The target is a cupin domain-containing protein from Arthrobacter.

Target sequence: MTDARSHDIGEPKIKETSVTAGQTEASVRLWGRDGEATGIWEVTPGTFKSTRPGFDEVCYILSGEGTITEPDGTSFELRPGTLFVTPSGWEASWTVRETLRKVWFTSQLPA

Starting nanobody, numbered sequentially along the chain: QVQLQESGGGLVQAGGSLRLSCAASGRTSSLFTMGWFRQAPGKEREFVAAVLWRSGSTYYADSVKGRFTISRDNAKNTVFLQMNSLKPEDTAVYYCAGQETPREIYGARRVDYWGKGTQVTVSS

All structures and binding effects described here were predicted by computation, and none was measured in an experiment.

## Design 1

The binder mutations L31→Y/S55→I/E100→W/A108→H were predicted to weaken binding greatly relative to the starting nanobody, the first incumbent. Binder E100 had formed a salt bridge with target R29, which tryptophan cannot do, and binder S55 had lain against target Q108 and L109. The mutant could not be placed reliably on the target, so lost charge pairing and added bulk were only possible causes.

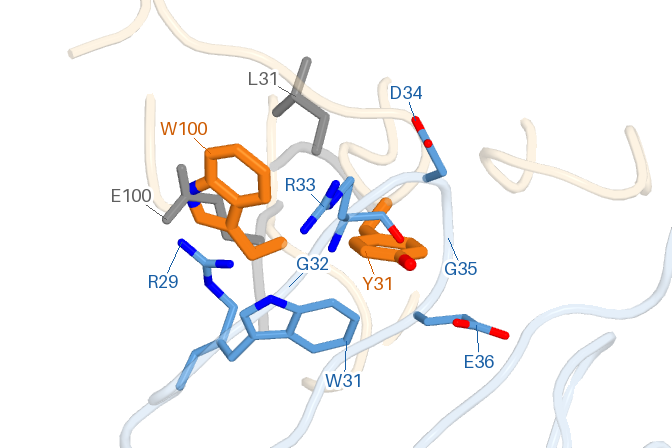
L31→Y/E100→W laid onto the earlier pose near target R29 and G35, with old side chains gray, new ones orange and target residues blue. The close-ups each come from a single predicted structure, whose polar contacts are dashed; the text counts only contacts that most of the models share.

## Design 2

With S29→G/S30→R/F32→V/R110→I, the nanobody was predicted to bind more weakly. In CDR1, F32 had rested against target G35, F55, T106 and Q108, a span that valine is probably too short to cover. Isoleucine also ruled out the salt bridge from binder R110 to target E25. No dependable pose emerged to show what replaced these contacts.

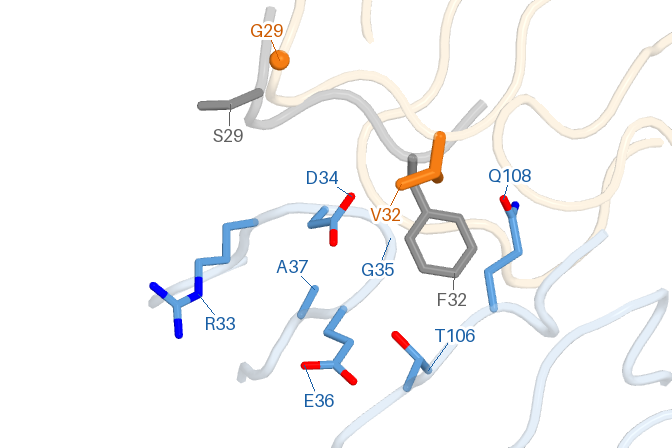
F32→V/S29→G near target D34, G35, T106 and Q108.

## Design 3

The predicted effect of S30→R/R54→I/E100→N/R103→G was negative. R54 in CDR2 had made a salt bridge with target E36 and hydrogen bonds with target S107 and Q108. Its charge disappeared along with that of binder E100, while binder S30 and R103 had only grazed the target. The new binding geometry was uncertain, and no single mutation could be blamed.

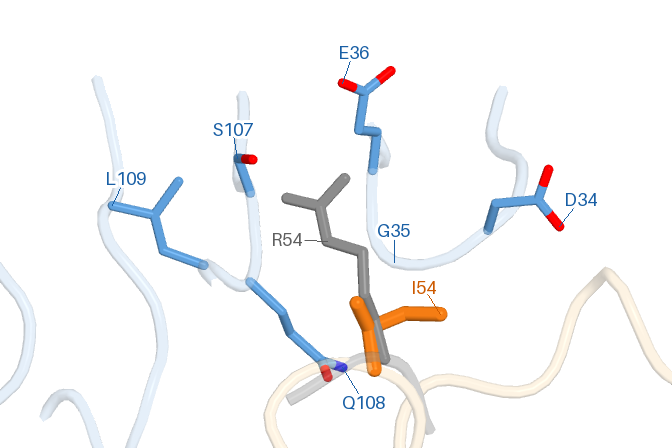
R54→I beside target E36, S107 and Q108.

## Design 4

R54→G/R103→G/G107→S/R110→S was predicted to be damaging. Three binder arginines were removed, including the partners of target E36 and E25. The two new glycines may also have loosened CDR2 and CDR3, although without a trustworthy pose this remained conjecture.

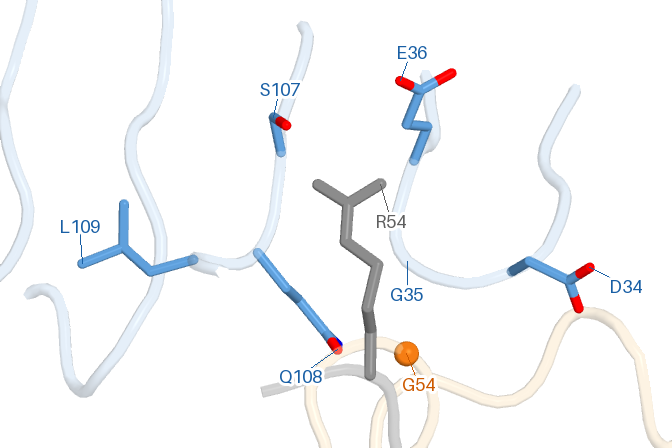
R54→G beside target D34, E36 and Q108.

## Design 5

The design carrying F32→A/R54→L/A108→K was predicted to bind much more weakly, and its position on the target was unresolved. Binder F32 and R54 had both contacted target Q108. Losing the aromatic ring and the charged group together plausibly left that patch poorly covered. The lysine replaced an alanine that had only brushed target E16.

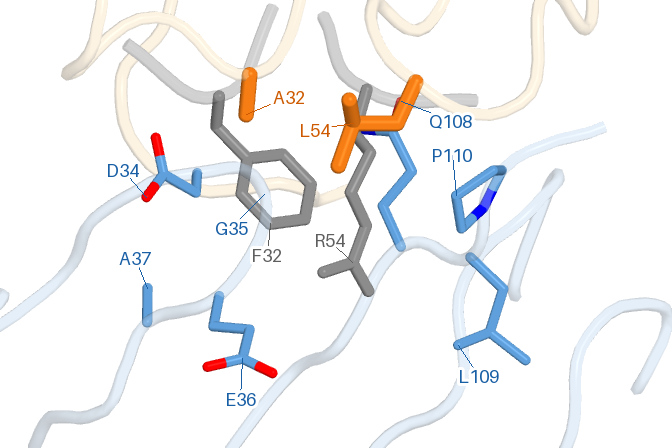
R54→L/F32→A around target G35, E36 and Q108.

## Design 6

F32→I/L52→S/W53→Y was predicted to weaken binding sharply. All three original binder residues had met target Q108, W53 through a backbone hydrogen bond, and L52 had also leaned on target G54. Serine offers little nonpolar surface and isoleucine lacks a flat ring, so packing probably suffered, but no reliable complex was available to confirm it.

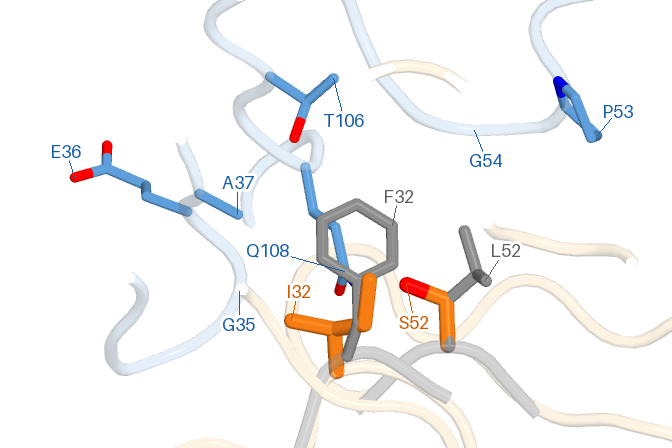
F32→I/L52→S laid onto the earlier pose near target G54, T106 and Q108.

## Design 7

S29→D/I105→L was predicted to be tolerated, with binding about unchanged, and the incumbent stayed. Binder D29 kept the hydrogen bond to target D34, which joined two backbones and needed no particular side chain. Binder L105 rested on target P53 as the similarly nonpolar isoleucine had. Elsewhere, binder R103 gained a salt bridge with target E57 but also approached the like-charged target K102, effects that may have cancelled.

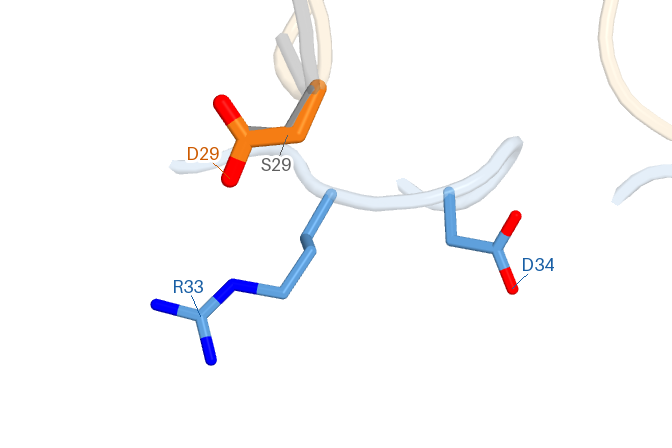
S29→D next to target R33 and D34.

## Design 8

For E104→Y/G107→L/R110→K, the predicted effect was strongly negative. Tyrosine could not keep the salt bridge from binder E104 to target K15, and leucine added bulk where glycine had skimmed target E16. Lysine preserved the charge at binder position 110. Crowding along CDR3 was one possible explanation, though the mutant had no well-defined placement.

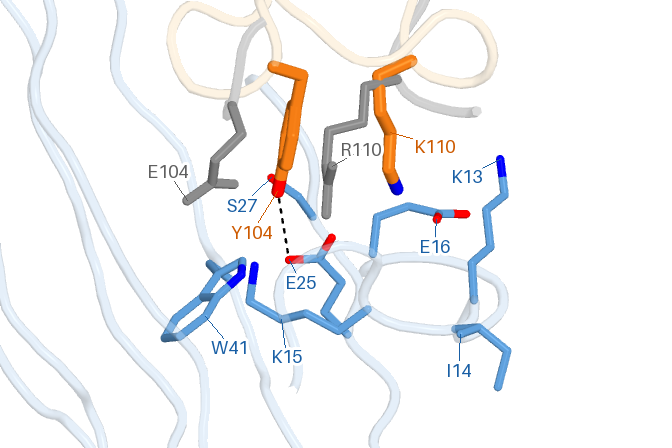
E104→Y/R110→K near target K15, E16 and E25.

## Design 9

S30→N/L52→T/S55→A/P102→L was predicted to be severely damaging and yielded no credible pose. Binder P102 had nestled against target F55, W104 and T106. Proline both stiffens a loop and fits well against aromatic rings, so leucine may have been a poor substitute. Trimming binder L52 and S55 near target Q108 could also have contributed.

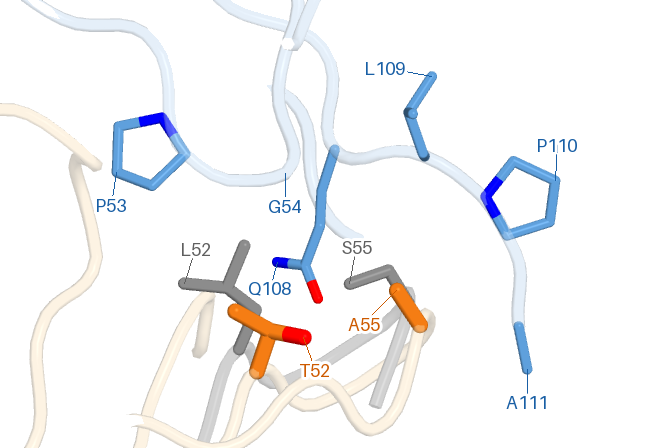
S55→A/L52→T near target G54, Q108 and L109.

## Design 10

After F32→L/W53→N/R54→F/E100→S, the nanobody was predicted to bind far more weakly. Three binder residues around target Q108 changed at once, and the salt bridges to target E36 and R29 became impossible. The complex was too uncertain to suggest which loss mattered most.

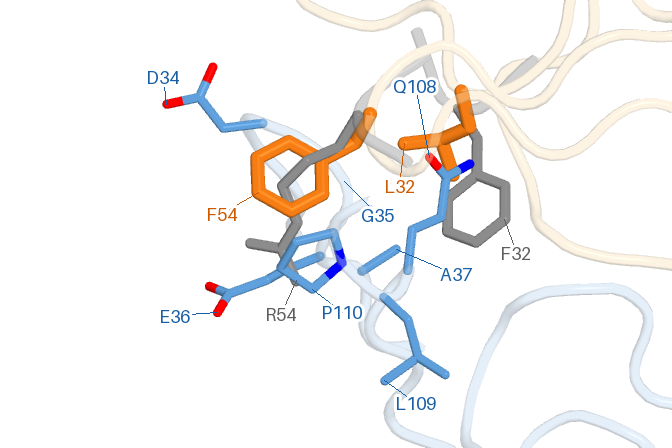
R54→F/F32→L around target G35, E36 and Q108.

## Design 11

R103→L/R109→S/R110→S was predicted to strengthen binding, and this design became the incumbent. Binder L103 settled against target E25 and S27, where arginine had made only a glancing contact with S27. Binder S109 exchanged a salt bridge with target E16 for packing and hydrogen bonds to the same residue, and kept the backbone hydrogen bond to target K13.

Binder S110 made no lasting contact, giving up both a salt bridge with target E25 and an unfavorable closeness to target K15. This surface of mixed charge seemed to suit compact, neutral side chains better than a cluster of arginines, although the gain belonged to the three mutations jointly.

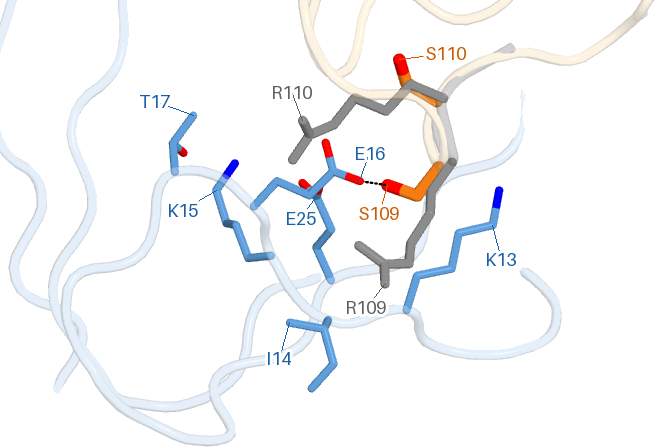
R109→S/R110→S beside target K13, K15, E16 and E25.

## Design 12

The predicted effect of T33→S/E104→D/G107→S was neutral, leaving design 11 as the incumbent. Binder D104 lay against target T17 as glutamate had, and binder S107 turned a marginal contact with target E16 into packing and a hydrogen bond. Perhaps offsetting this, binder I105 left target P53, and binder S109 lost its backbone hydrogen bond to target E16. Neither residue at binder position 33 engaged the target consistently.

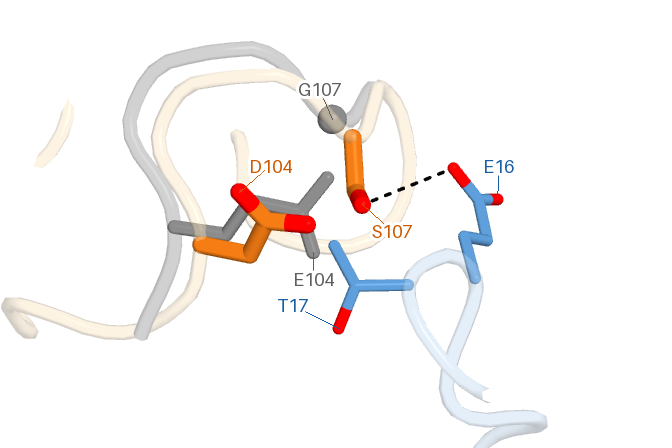
E104→D/G107→S next to target E16 and T17.

## Design 13

E104→D/G107→S was predicted to be advantageous, and both mutations were carried forward. Binder S107 again pressed against target E16, while the shorter D104 only just reached target T17, making the serine the likelier contributor. Design 12 differed solely by T33→S, which therefore appeared to have erased the benefit. Direct contacts did not explain this, but binder T33 may have helped to support the loops.

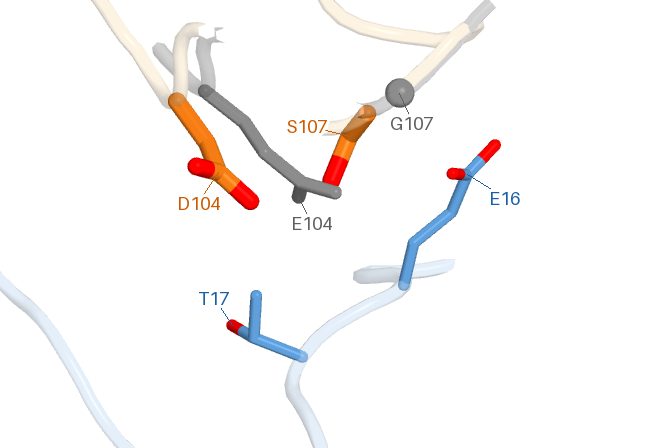
E104→D/G107→S with target E16 and T17.

## Design 14

R54→I/L103→D/S107→D/S109→R was predicted to weaken binding markedly. Binder L103 had contacted target S27, near target E25, and binder S107 had contacted target E16, so both aspartates risked repulsion from glutamates. The mutations also removed the salt bridge of binder R54 and the hydroxyl of binder S109. No convincing arrangement of the two proteins was found.

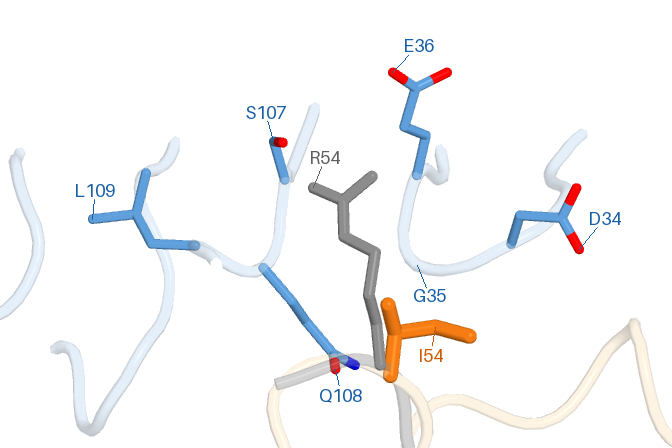
R54→I near target E36, S107 and Q108.

## Design 15

With R54→G/Y59→V/Q99→L/V111→A, the nanobody was predicted to bind more tightly, and it replaced design 13 as the incumbent. Binder G54 kept a backbone hydrogen bond to target Q108 but lost the arginine's other contacts, including the salt bridge with target E36. Binder V59 still touched target P53, without the tyrosine's hydrogen bond to target G54. Binder L99 had no persistent contact, and binder A111 merely grazed target K13.

Nearby, binder S55 gained packing against target Q108, and both it and binder S57 formed hydrogen bonds to the backbone of target L109. Smaller side chains may have let CDR2 settle along this segment, outweighing losses such as the bond from binder W53 to target Q108. No mutation was isolated, but the many contacts of binder R54 were evidently dispensable in this combination.

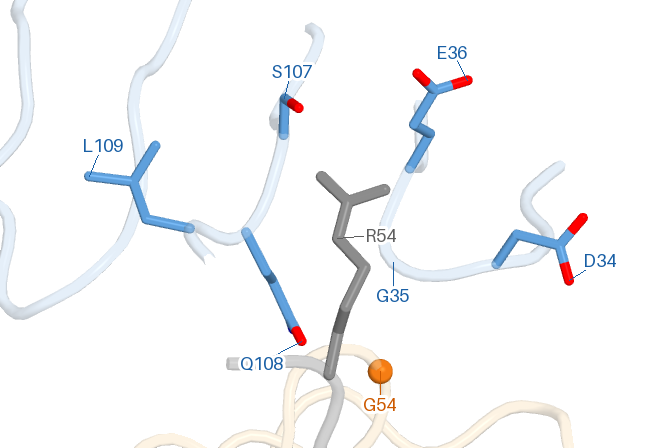
R54→G beside target E36, Q108 and L109.

## Design 16

S55→G/L103→G/A111→V was predicted to be highly damaging. Binder G103 lost the leucine's packing against target E25 and S27. Binder G55 kept a backbone hydrogen bond to target Q108 and added one to target A111, but the serine's bond to target L109 vanished, as did those from binder S57 to target L109 and A111. Binder position 111 remained peripheral, so the glycines, with less surface and more flexibility, were the more probable cause.

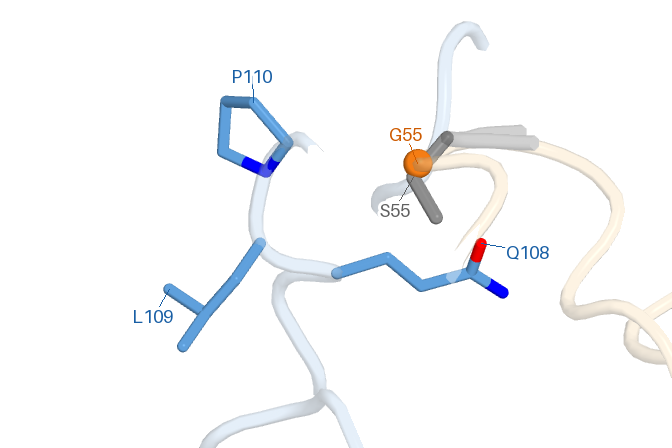
S55→G along target Q108, L109 and P110.

## Design 17

The predicted effect of G54→R/S57→T/L103→R was large and negative. Binder R54 recovered its salt bridge with target E36, yet binder S55 lost its hydrogen bond to the backbone of target L109. Binder T57 lay against target P53 and G54 instead of bonding to target L109 and A111. Binder R103 still met target S27 but brought a positive charge close to target K13. Disrupted serine bonds and charge repulsion may each have played a part.

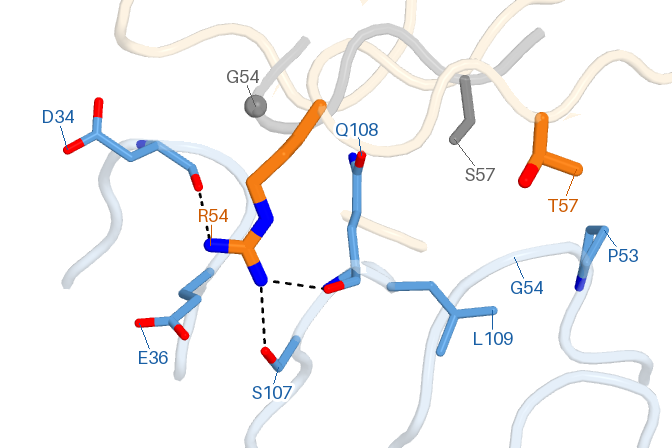
G54→R/S57→T near target E36, P53, G54 and Q108.

## Design 18

The S30→P/S107→G/S109→L design was predicted to bind much more weakly. Binder S109 had made hydrogen bonds with target K13, I14 and E16, whereas leucine scarcely reached E16. Binder G107 lost the serine's packing on that same glutamate, and binder position 30 stayed at the fringe of target R29. The loss of small polar side chains along this target loop was the likeliest explanation, and a regained salt bridge from binder E100 to target R29 did not compensate.

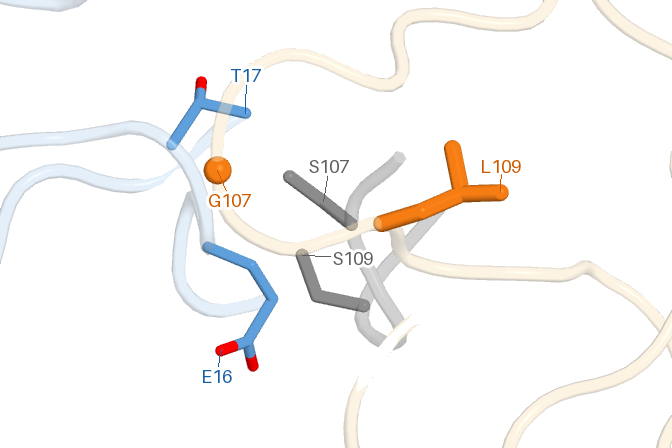
S109→L/S107→G near target E16 and T17, with the old binder laid onto the new pose.

## What the target wants from a binder

The best design overall was design 15, which was predicted to bind far more tightly than the starting nanobody and had a confidently modelled interface. It carried R54→G/Y59→V/Q99→L/R103→L/E104→D/G107→S/R109→S/R110→S/V111→A.

Final sequence: QVQLQESGGGLVQAGGSLRLSCAASGRTSSLFTMGWFRQAPGKEREFVAAVLWGSGSTVYADSVKGRFTISRDNAKNTVFLQMNSLKPEDTAVYYCAGLETPLDIYSASSADYWGKGTQVTVSS

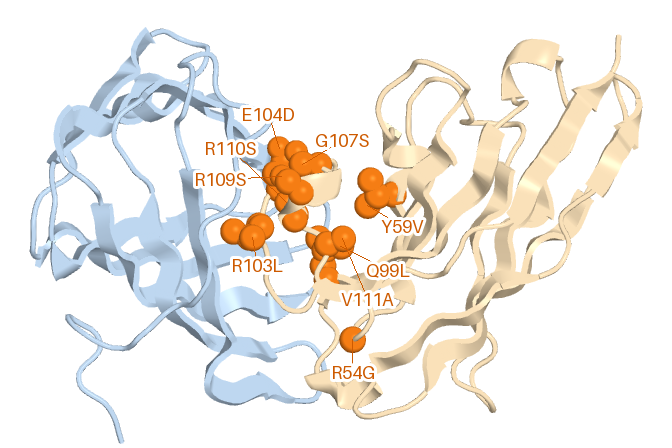
The whole final complex, with the target pale blue, the binder pale orange and side chains that differ from the start as orange spheres.

The predictions favored a nonpolar center, with the ring of binder F32 against target F55, T106 and Q108, binder L52 alongside it, and binder P102 against target F55, W104 and T106. Every design that replaced one of these was predicted to bind more weakly, though always with other mutations present. Around this center, binder T101 contacted target S27 through R29 and W104, and binder V59, I105 and Y106 covered target P53. At binder position 103, leucine against target E25 and S27 was favored over glycine or a charged residue, again only in combinations.

On either side, the predictions favored small polar residues able to reach the target backbone. In CDR2, S55 and S57 bonded along target Q108, L109 and A111, with glycine sufficient at binder position 54. In CDR3, S107, A108, S109 and S110 followed the target loop from K13 to E16, and binder D112 formed a salt bridge with target K13.

The changes to avoid, on these predictions, were shrinking the nonpolar center, replacing the contacting serines with glycine or bulkier residues, and placing charges near like charges on the target. Close packing and backbone hydrogen bonds were a better guide to predicted binding than additional salt bridges.